The target is a BFD-like [2Fe-2S]-binding domain-containing protein from Planctomycetota, and the sequence here may be just one domain of it. Its binding site spans helices and neighbouring loops, mixing charged side chains, phenylalanines and accessible backbone.

Target sequence: MKPDDNLCLCFHVSRRKVEQFIRVEQPRRASELSQCFGAGTGCGWCRPFLQRLFDSSQPDSESLPEPERYQSDRQDYRQQQSGER

The binder is a 125-residue nanobody, starting as: QVQLQESGGGTVQPGGSLKLSCSAAPEIASSIKYMGWFRQAPGQEREFVAGIQLKGGSTYYADSVKGRFTISRDNAMNAVYLQMNSVKAEDTAVYYCAARLNPRVTSDADYLFYWGQGTQVTVSS

Here is the predicted structure of the unmutated complex.
Amino acid sequence: MKPDDNLCLCFHVSRRKVEQFIRVEQPRRASELSQCFGAGTGCGWCRPFLQRLFDSSQPDSESLPEPERYQSDRQDYRQQQSGER
Amino acid sequence: QVQLQESGGGTVQPGGSLKLSCSAAPEIASSIKYMGWFRQAPGQEREFVAGIQLKGGSTYYADSVKGRFTISRDNAMNAVYLQMNSVKAEDTAVYYCAARLNPRVTSDADYLFYWGQGTQVTVSS
Repeated sequence: MKPDDNLCLCFHVSRRKVEQFIRVEQPRRASELSQCFGAGTGCGWCRPFLQRLFDSSQPDSESLPEPERYQSDRQDYRQQQSGER
Repeated sequence: QVQLQESGGGTVQPGGSLKLSCSAAPEIASSIKYMGWFRQAPGQEREFVAGIQLKGGSTYYADSVKGRFTISRDNAMNAVYLQMNSVKAEDTAVYYCAARLNPRVTSDADYLFYWGQGTQVTVSS
């Protein structure tokens, strides 16, 4: 996953925006990333990956899935999440 | 229980201006860390518009509204405003106020916002 690829697909929040938010705002919990353009507040798929970036000492070096695989796995996740409203 | 209440919605001409307000119930006002605006047009998914962190005052805007909309808060920290300038037809939507409180538990629920009921903004000629 490249910096300009979207990490939160519900709100189109790029990996770069998440990493910049972490650096600038220094959140105390991963759930505070919801303050980064609403990340993690939609379907919830990206929350484990938000947590991984939050926990990392070098978020820009974290190995995240390729966009095609990421999108496909999210579709499977959403199908399991009836009533995602 | 009404936790957040929006006001200021209405009809506005393209290129015009409108100011939305959102006030928080006293029961949650001291716990709010973040307030923002989302919107949902008919047949579309809800999208982020603007947000403000109440601690440092940092503001965030969707690219589609940057330079046209301004989020602000009052000194009492009970309310936020969305000043909408240079409005376009694509700004037509129900606008929802959202607030994030201090997390009390470590769970997926910590990502969730409190939501208002929404206020309609219609941009028409």

Nothing here has been made or tested, so all structures and binding effects are computed predictions. Numbering runs sequentially along each chain, without an antibody scheme.

In the starting model, the binder's CDR2 loop meets target Phe21, Glu25 and Gln35, while CDR3 reaches from target Arg29 and Ser31 across to Arg47. Each candidate edits the current lead, the best binder so far.

## Candidate 1: positions 60, 103, 110 and 111

Do p.Tyr60Lys, p.Pro103Trp, p.Asp110Ser and p.Tyr111His together weaken binding?

Result: Yes, they are predicted to. In the current lead, binder Tyr60 rests on target Phe21, Glu25 and Phe37, binder Pro103 on target Arg29, and binder Tyr111 on a patch around target Ala30 and Arg47. The candidate has no reliable pose. Lost aromatic packing is a plausible cause, but no single edit can be blamed.

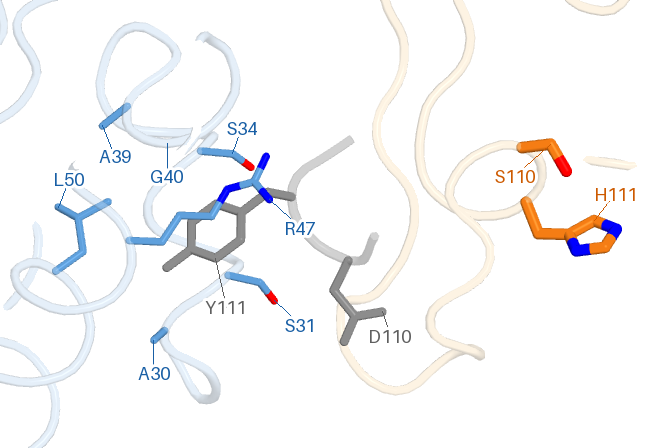
Edits p.Tyr111His and p.Asp110Ser, overlaid on the earlier pose near target Ser31 and Arg47, with old side chains gray, new ones orange and target residues blue. Here and below, any dashes link polar atoms that lie close in one sampled model; the text counts only contacts that most of the models share.

## Candidate 2: positions 105 and 106

What do p.Val105Ser and p.Thr106Asp do to affinity?

Result: They raise predicted affinity, and both carry forward. The old residues hardly engage the target. Binder Ser105 now makes a backbone hydrogen bond to target Ser31, while binder Asp106 nestles against target Arg29 and Ala30, hydrogen bonding to Ser31 and the Ala30–Ser31 backbone. Aspartate suits the exposed amides at the start of a helix, which may help, though the edits' contributions aren't separated.

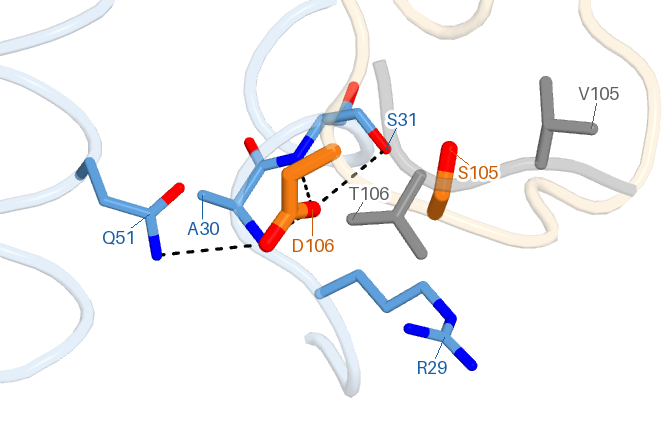
Edits p.Thr106Asp and p.Val105Ser beside target Arg29, Ala30 and Ser31.

## Candidate 3: position 53

Suppose p.Gln53Arg were present. Would the nanobody become a poorer binder?

Result: No, a better one by prediction, and it becomes the current lead. Binder Arg53 preserves glutamine's contacts with target Phe21 and Gln35, adding packing against target Glu25 and salt bridges to Glu25 and Glu32. Either its reach or its charge could suit this acidic patch.

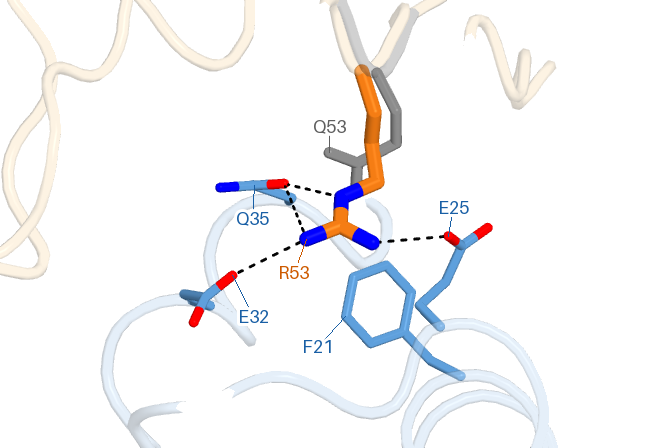
Edit p.Gln53Arg among target Phe21, Glu25, Glu32 and Gln35.

## Candidate 4: position 111

Does p.Tyr111Leu weaken binding?

Result: Yes, predicted binding drops sharply. Binder Tyr111 hydrogen bonds to the backbone of target Ala30 and lies against Ala30, Ser31, Gly40 and Arg47. With leucine, the model cannot place the nanobody confidently. A shorter, branched side chain probably cannot cover the same surface as the ring.

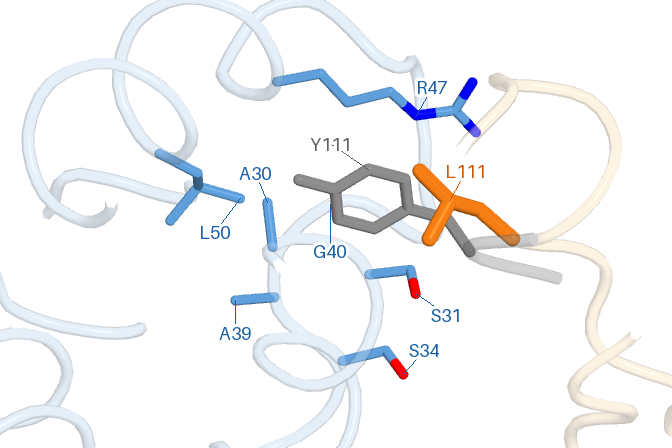
Edit p.Tyr111Leu near target Ala30, Gly40 and Arg47.

## Candidate 5: positions 53, 58, 60 and 111

What do p.Arg53Pro, p.Ser58Asp, p.Tyr60Trp and p.Tyr111Phe do to affinity?

Result: They greatly reduce predicted affinity, and no dependable pose emerges. Proline cannot form binder Arg53's salt bridges, aspartate puts a negative charge where binder Ser58 bonds to target Glu25, and both tyrosines lose their hydrogen-bonding hydroxyls. Any of these could contribute, so phenylalanine at 111 can't be judged separately.

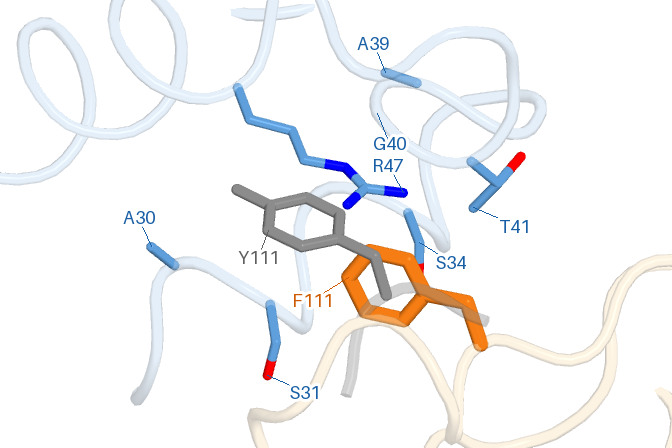
Edit p.Tyr111Phe near target Ala30, Ser31 and Arg47.

## Candidate 6: position 53

Suppose p.Arg53Met were present. Would binding be poorer?

Result: No, it is predicted to be about as good, and the current lead keeps arginine. Binder Met53 gives up the salt bridges and hydrogen bond but still lies against target Phe21, Glu25 and Gln35. This suggests that packing by a long, flexible side chain matters more here than charge.

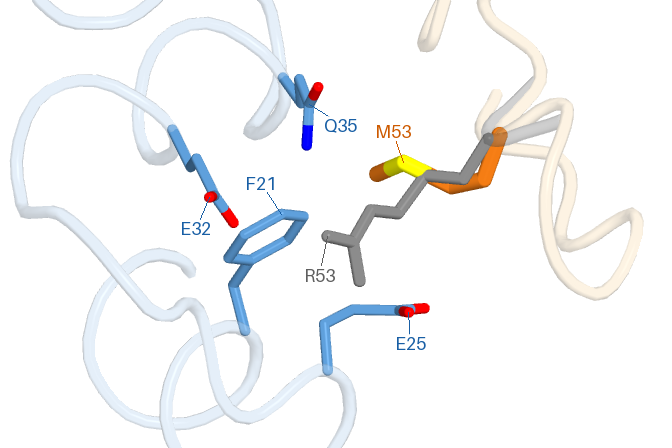
Edit p.Arg53Met among target Phe21, Glu25 and Gln35.

## Candidate 7: position 100

Does p.Arg100Leu weaken binding?

Result: Yes, severely in the model. Binder Arg100 hydrogen bonds to target Ser31 and Ser34, including the Ser31 backbone. Leucine merely rests against Ser34, and binder Phe113 loses its contact with that serine. The likely problem is a hydrocarbon side chain facing polar groups it cannot satisfy.

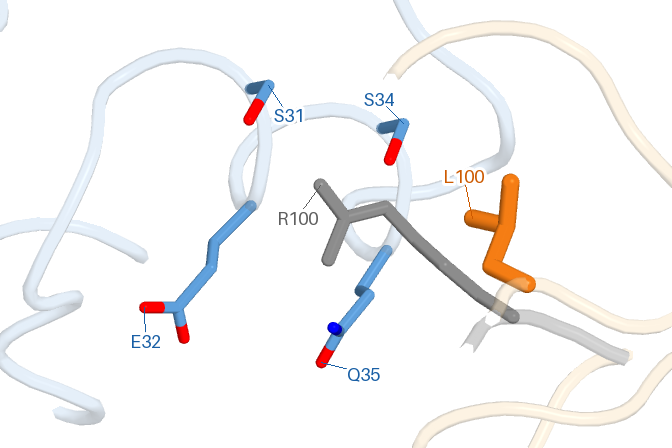
Edit p.Arg100Leu beside target Ser31 and Ser34.

## Candidate 8: position 111

What does p.Tyr111Asp do to affinity?

Result: It cuts predicted affinity steeply and leaves the pose uncertain. Aspartate could in principle pair with target Arg47, but it seems too small to replace tyrosine's packing across target Ala30, Ser31 and Gly40. Burying a charge can also be costly.

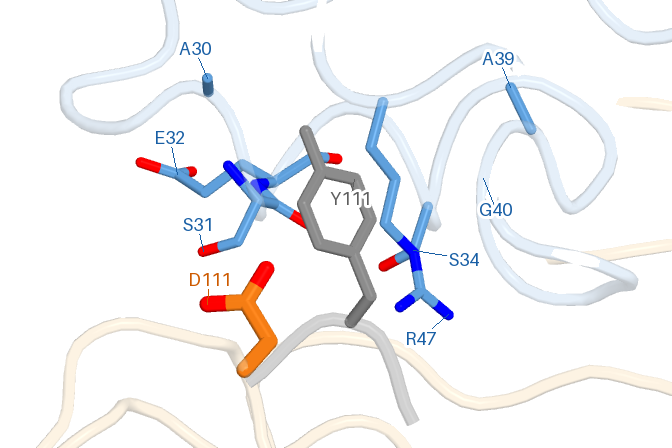
Edit p.Tyr111Asp, overlaid on the earlier pose near target Ala30, Gly40 and Arg47.

## Candidate 9: positions 106 and 111

Suppose p.Asp106Phe and p.Tyr111Ala were present. Would this be a poorer binder?

Result: Yes, a far poorer one by prediction, with no trustworthy pose. Phenylalanine cannot reproduce binder Asp106's hydrogen bonds to target Ala30 and Ser31, and alanine removes the ring covering those same residues. Given the single edits at 111, losing that ring may be enough.

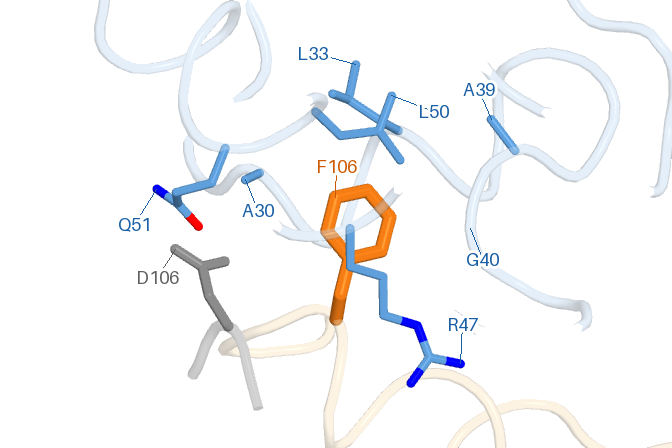
Edit p.Asp106Phe, overlaid on the earlier pose with target Ala30, Leu50 and Gln51.

## Candidate 10: position 106

Does p.Asp106Leu weaken binding?

Result: No, modelled binding looks unaffected, and aspartate stays. Binder Leu106 still touches target Arg29 but loses the hydrogen bonds to target Ala30 and Ser31. Binder Arg104 and Ser105 lose backbone bonds too. However tidy this polar network looks, it appears dispensable.

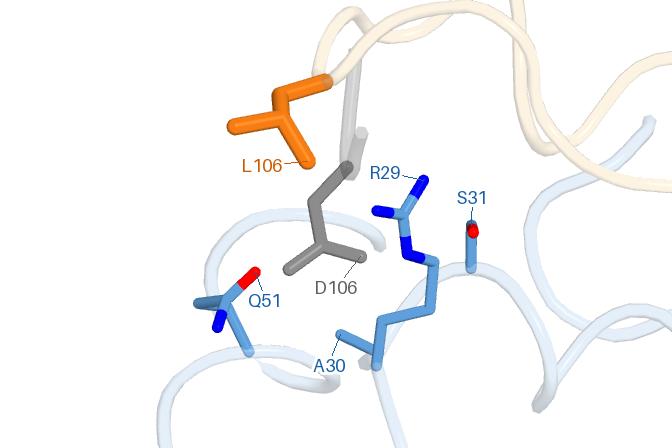
Edit p.Asp106Leu beside target Arg29, Ala30 and Ser31.

## Candidate 11: position 111

What does p.Tyr111Trp do to affinity?

Result: It raises predicted affinity and joins the current lead. Binder Trp111 gives up tyrosine's hydrogen bond to the target Ala30 backbone, but retains its packing and also reaches target Leu33 and Leu50. Broader hydrophobic contact probably outweighs the lost bond.

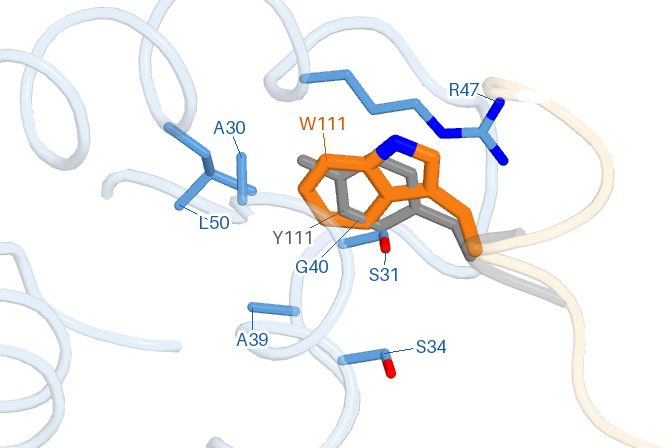
Edit p.Tyr111Trp near target Ala30, Arg47 and Leu50.

## Candidate 12: positions 105 and 111

Suppose p.Ser105Val and p.Trp111Tyr were present. Would binding be poorer?

Result: Yes, it is predicted to be. Both edits restore starting residues. Binder position 105 has little target contact either way, while Tyr111 regains its bond to target Ala30 but loses touch with Leu33. The smaller ring is the likelier cause, as it undoes the previous gain.

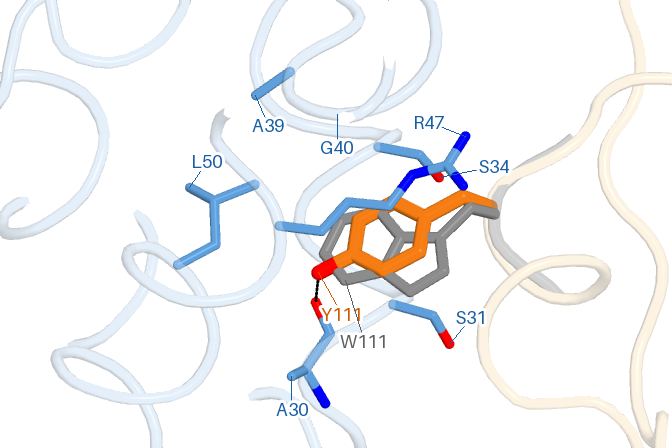
Edit p.Trp111Tyr near target Ala30, Gly40 and Leu50.

## Candidate 13: position 100

Does p.Arg100Gln weaken binding?

Result: No, it strengthens predicted binding and is kept. Binder Gln100 sheds arginine's packing but preserves the hydrogen bond to the target Ser31 backbone and adds one to Gln35. Binder Asp106 also regains bonds to the target backbone. Set beside leucine, this suggests that the position needs hydrogen bonding rather than positive charge.

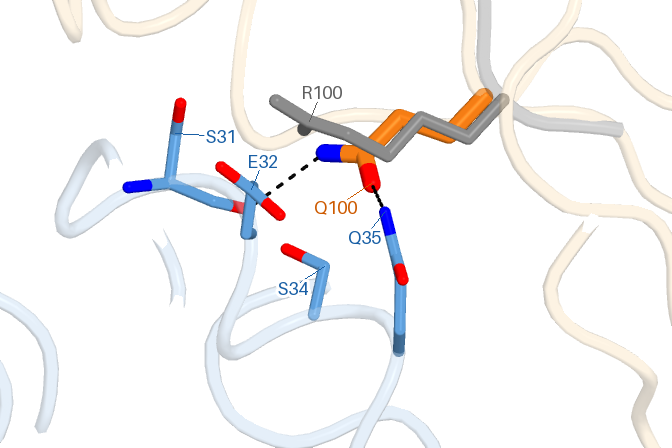
Edit p.Arg100Gln beside target Ser31, Glu32 and Gln35.

## Candidate 14: position 53

What does p.Arg53Tyr do to affinity?

Result: It reduces computed affinity drastically, and the model finds no convincing pose. Tyrosine cannot make binder Arg53's salt bridges to target Glu25 and Glu32, but methionine manages without them. A poor fit for the broad, rigid ring is therefore the more plausible explanation.

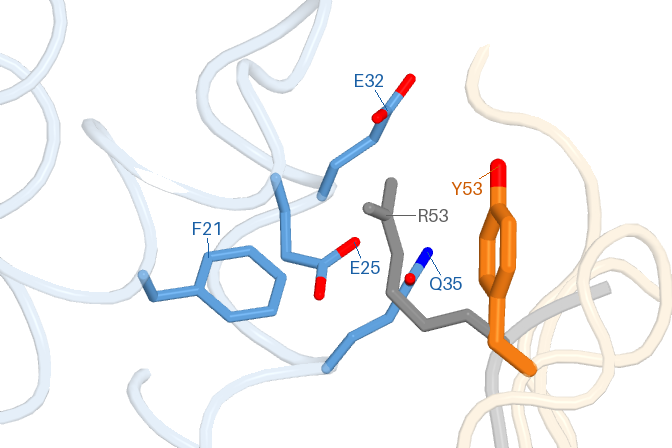
Edit p.Arg53Tyr among target Phe21, Glu25 and Glu32.

## Candidate 15: positions 106 and 108

Suppose p.Asp106Tyr and p.Asp108Trp were present. Would this be a poorer binder?

Result: No, about as good in the model, and neither edit is kept. Binder Tyr106 retains only the contact with target Arg29, while binder Trp108 trades a salt bridge with target Arg47 for packing against it. Aromatic rings often sit well against arginine, which may offset the lost polar contacts.

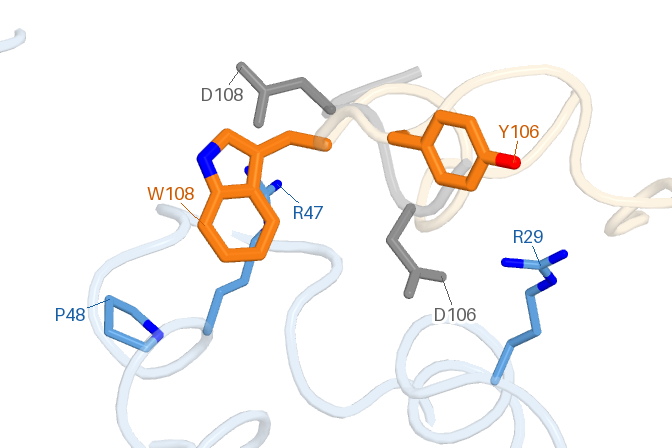
Edits p.Asp106Tyr and p.Asp108Trp near target Arg29, Arg47 and Pro48, with the old binder overlaid on the new pose.

## Candidate 16: position 55

Does p.Lys55Arg weaken binding?

Result: No, predicted binding looks unchanged, so the current lead stands. Lysine and arginine both place a positive charge near target Arg28, and any repulsion presumably persists.

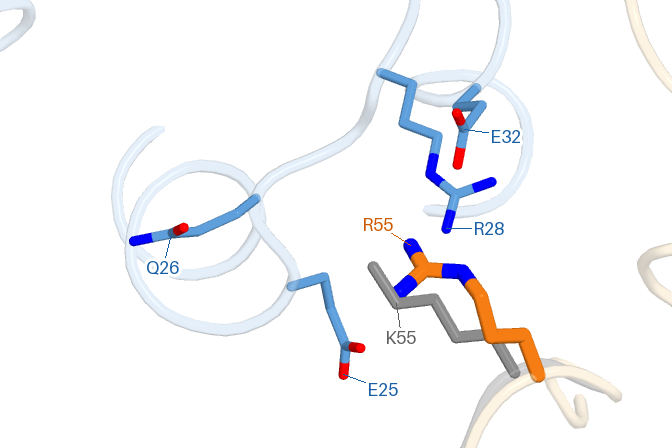
Edit p.Lys55Arg near target Glu25, Arg28 and Glu32.

## Candidate 17: positions 33, 55, 110 and 111

What do p.Lys33Ser, p.Lys55Arg, p.Asp110Ala and p.Trp111Tyr do to affinity?

Result: They raise predicted affinity, and all carry forward. Binder Ser33 hydrogen bonds to target Gln35, which lysine only grazes. Binder Tyr111 loses target Leu33 and Leu50 but picks up Gly40. Binder Ala110, like aspartate, just brushes target Ser31, and binder Arg55 remains near target Arg28. The new serine bond may help, but no candidate isolates it, and the gain doesn't show that tyrosine beats tryptophan.

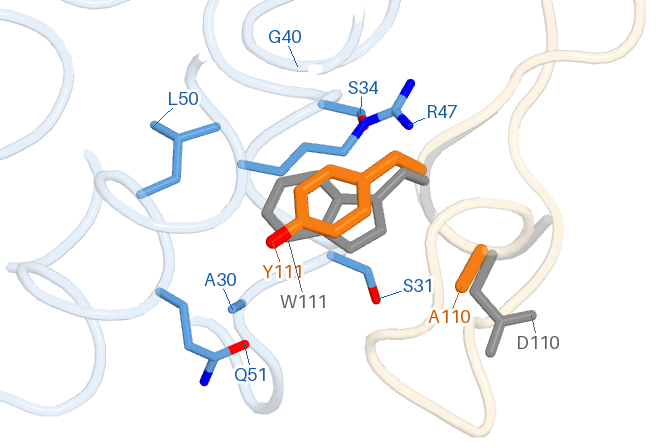
Edits p.Trp111Tyr and p.Asp110Ala near target Ser31, Gly40 and Arg47.

## Candidate 18: position 111

Suppose p.Tyr111Leu were present in this new background. Would binding be poorer?

Result: Yes, far poorer by prediction. Binder Leu111 still meets target Ser31 and Arg47, but loses Ala30, Gly40 and the backbone hydrogen bond to Ser34. Binder residues 103 to 105 also lose contacts, suggesting that the ring helps seat the wider loop.

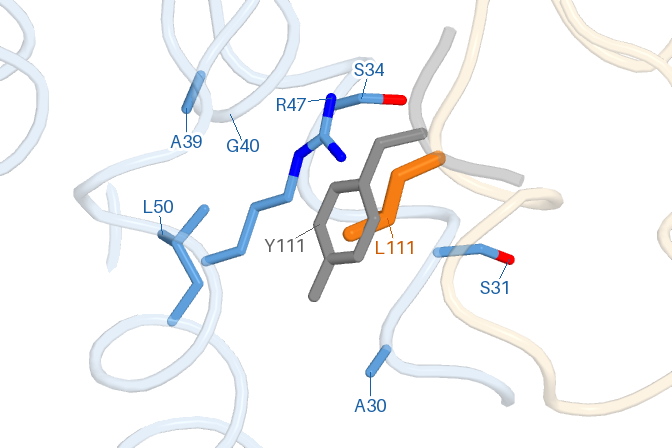
Edit p.Tyr111Leu near target Ser31, Ser34 and Arg47.

## Candidate 19: positions 60 and 103

Do p.Tyr60Ser and p.Pro103Asp weaken binding?

Result: Yes, modelled binding falls. Binder Ser60 still touches target Phe37 but loses the packing on Phe21 and Glu25 and the hydrogen bond to Glu25. Binder Asp103 keeps a backbone bond to target Arg29 without proline's packing on Arg29, Ser31 and Glu32. Either loss could explain the decline.

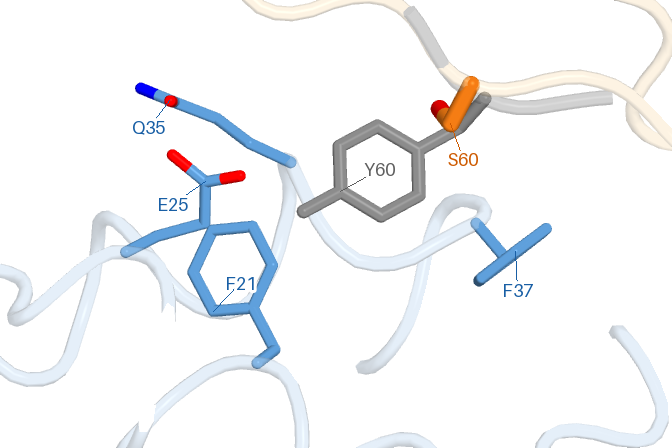
Edit p.Tyr60Ser beside target Phe21, Glu25 and Phe37.

## The final design

Candidate 17 is the overall best, with a confidently modelled interface and far better predicted binding than the start. It carries p.Lys33Ser, p.Gln53Arg, p.Lys55Arg, p.Arg100Gln, p.Val105Ser, p.Thr106Asp and p.Asp110Ala.

Final sequence: QVQLQESGGGTVQPGGSLKLSCSAAPEIASSISYMGWFRQAPGQEREFVAGIRLRGGSTYYADSVKGRFTISRDNAMNAVYLQMNSVKAEDTAVYYCAAQLNPRSDSDAAYLFYWGQGTQVTVSS

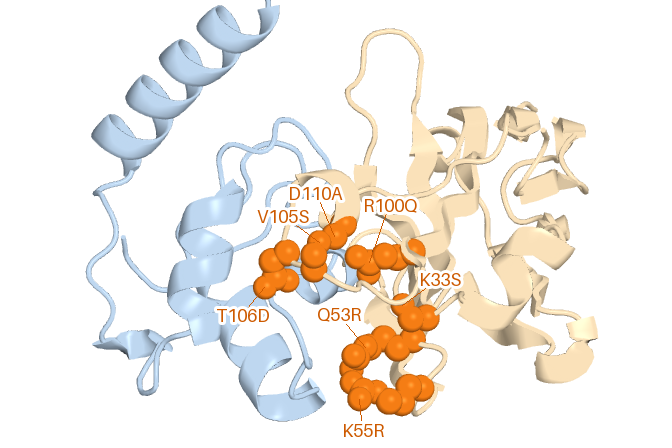
The final complex, with the target pale blue, the binder pale orange and side chains that differ from the start as orange spheres.

## What this target wants

The predictions favor a large aromatic side chain, tyrosine or tryptophan, at binder position 111 against target Ala30, Ser31 and Arg47. At binder position 100 they favor a hydrogen-bond donor for the target Ser31 backbone, with glutamine ahead of arginine. At binder position 53 they favor a long, flexible side chain, arginine or methionine, across target Phe21 and Glu25.

Evidence from grouped edits also supports keeping binder Tyr60, Pro103, Ser33 and the Ser105–Asp106 pair, although position 106 tolerates quite different chemistry. Binder Phe38, Phe48 and Phe113 pack against the target's loops, but their importance is untested.

The edits to avoid, according to the predictions, are leucine or aspartate at 111, leucine at 100 and tyrosine at 53.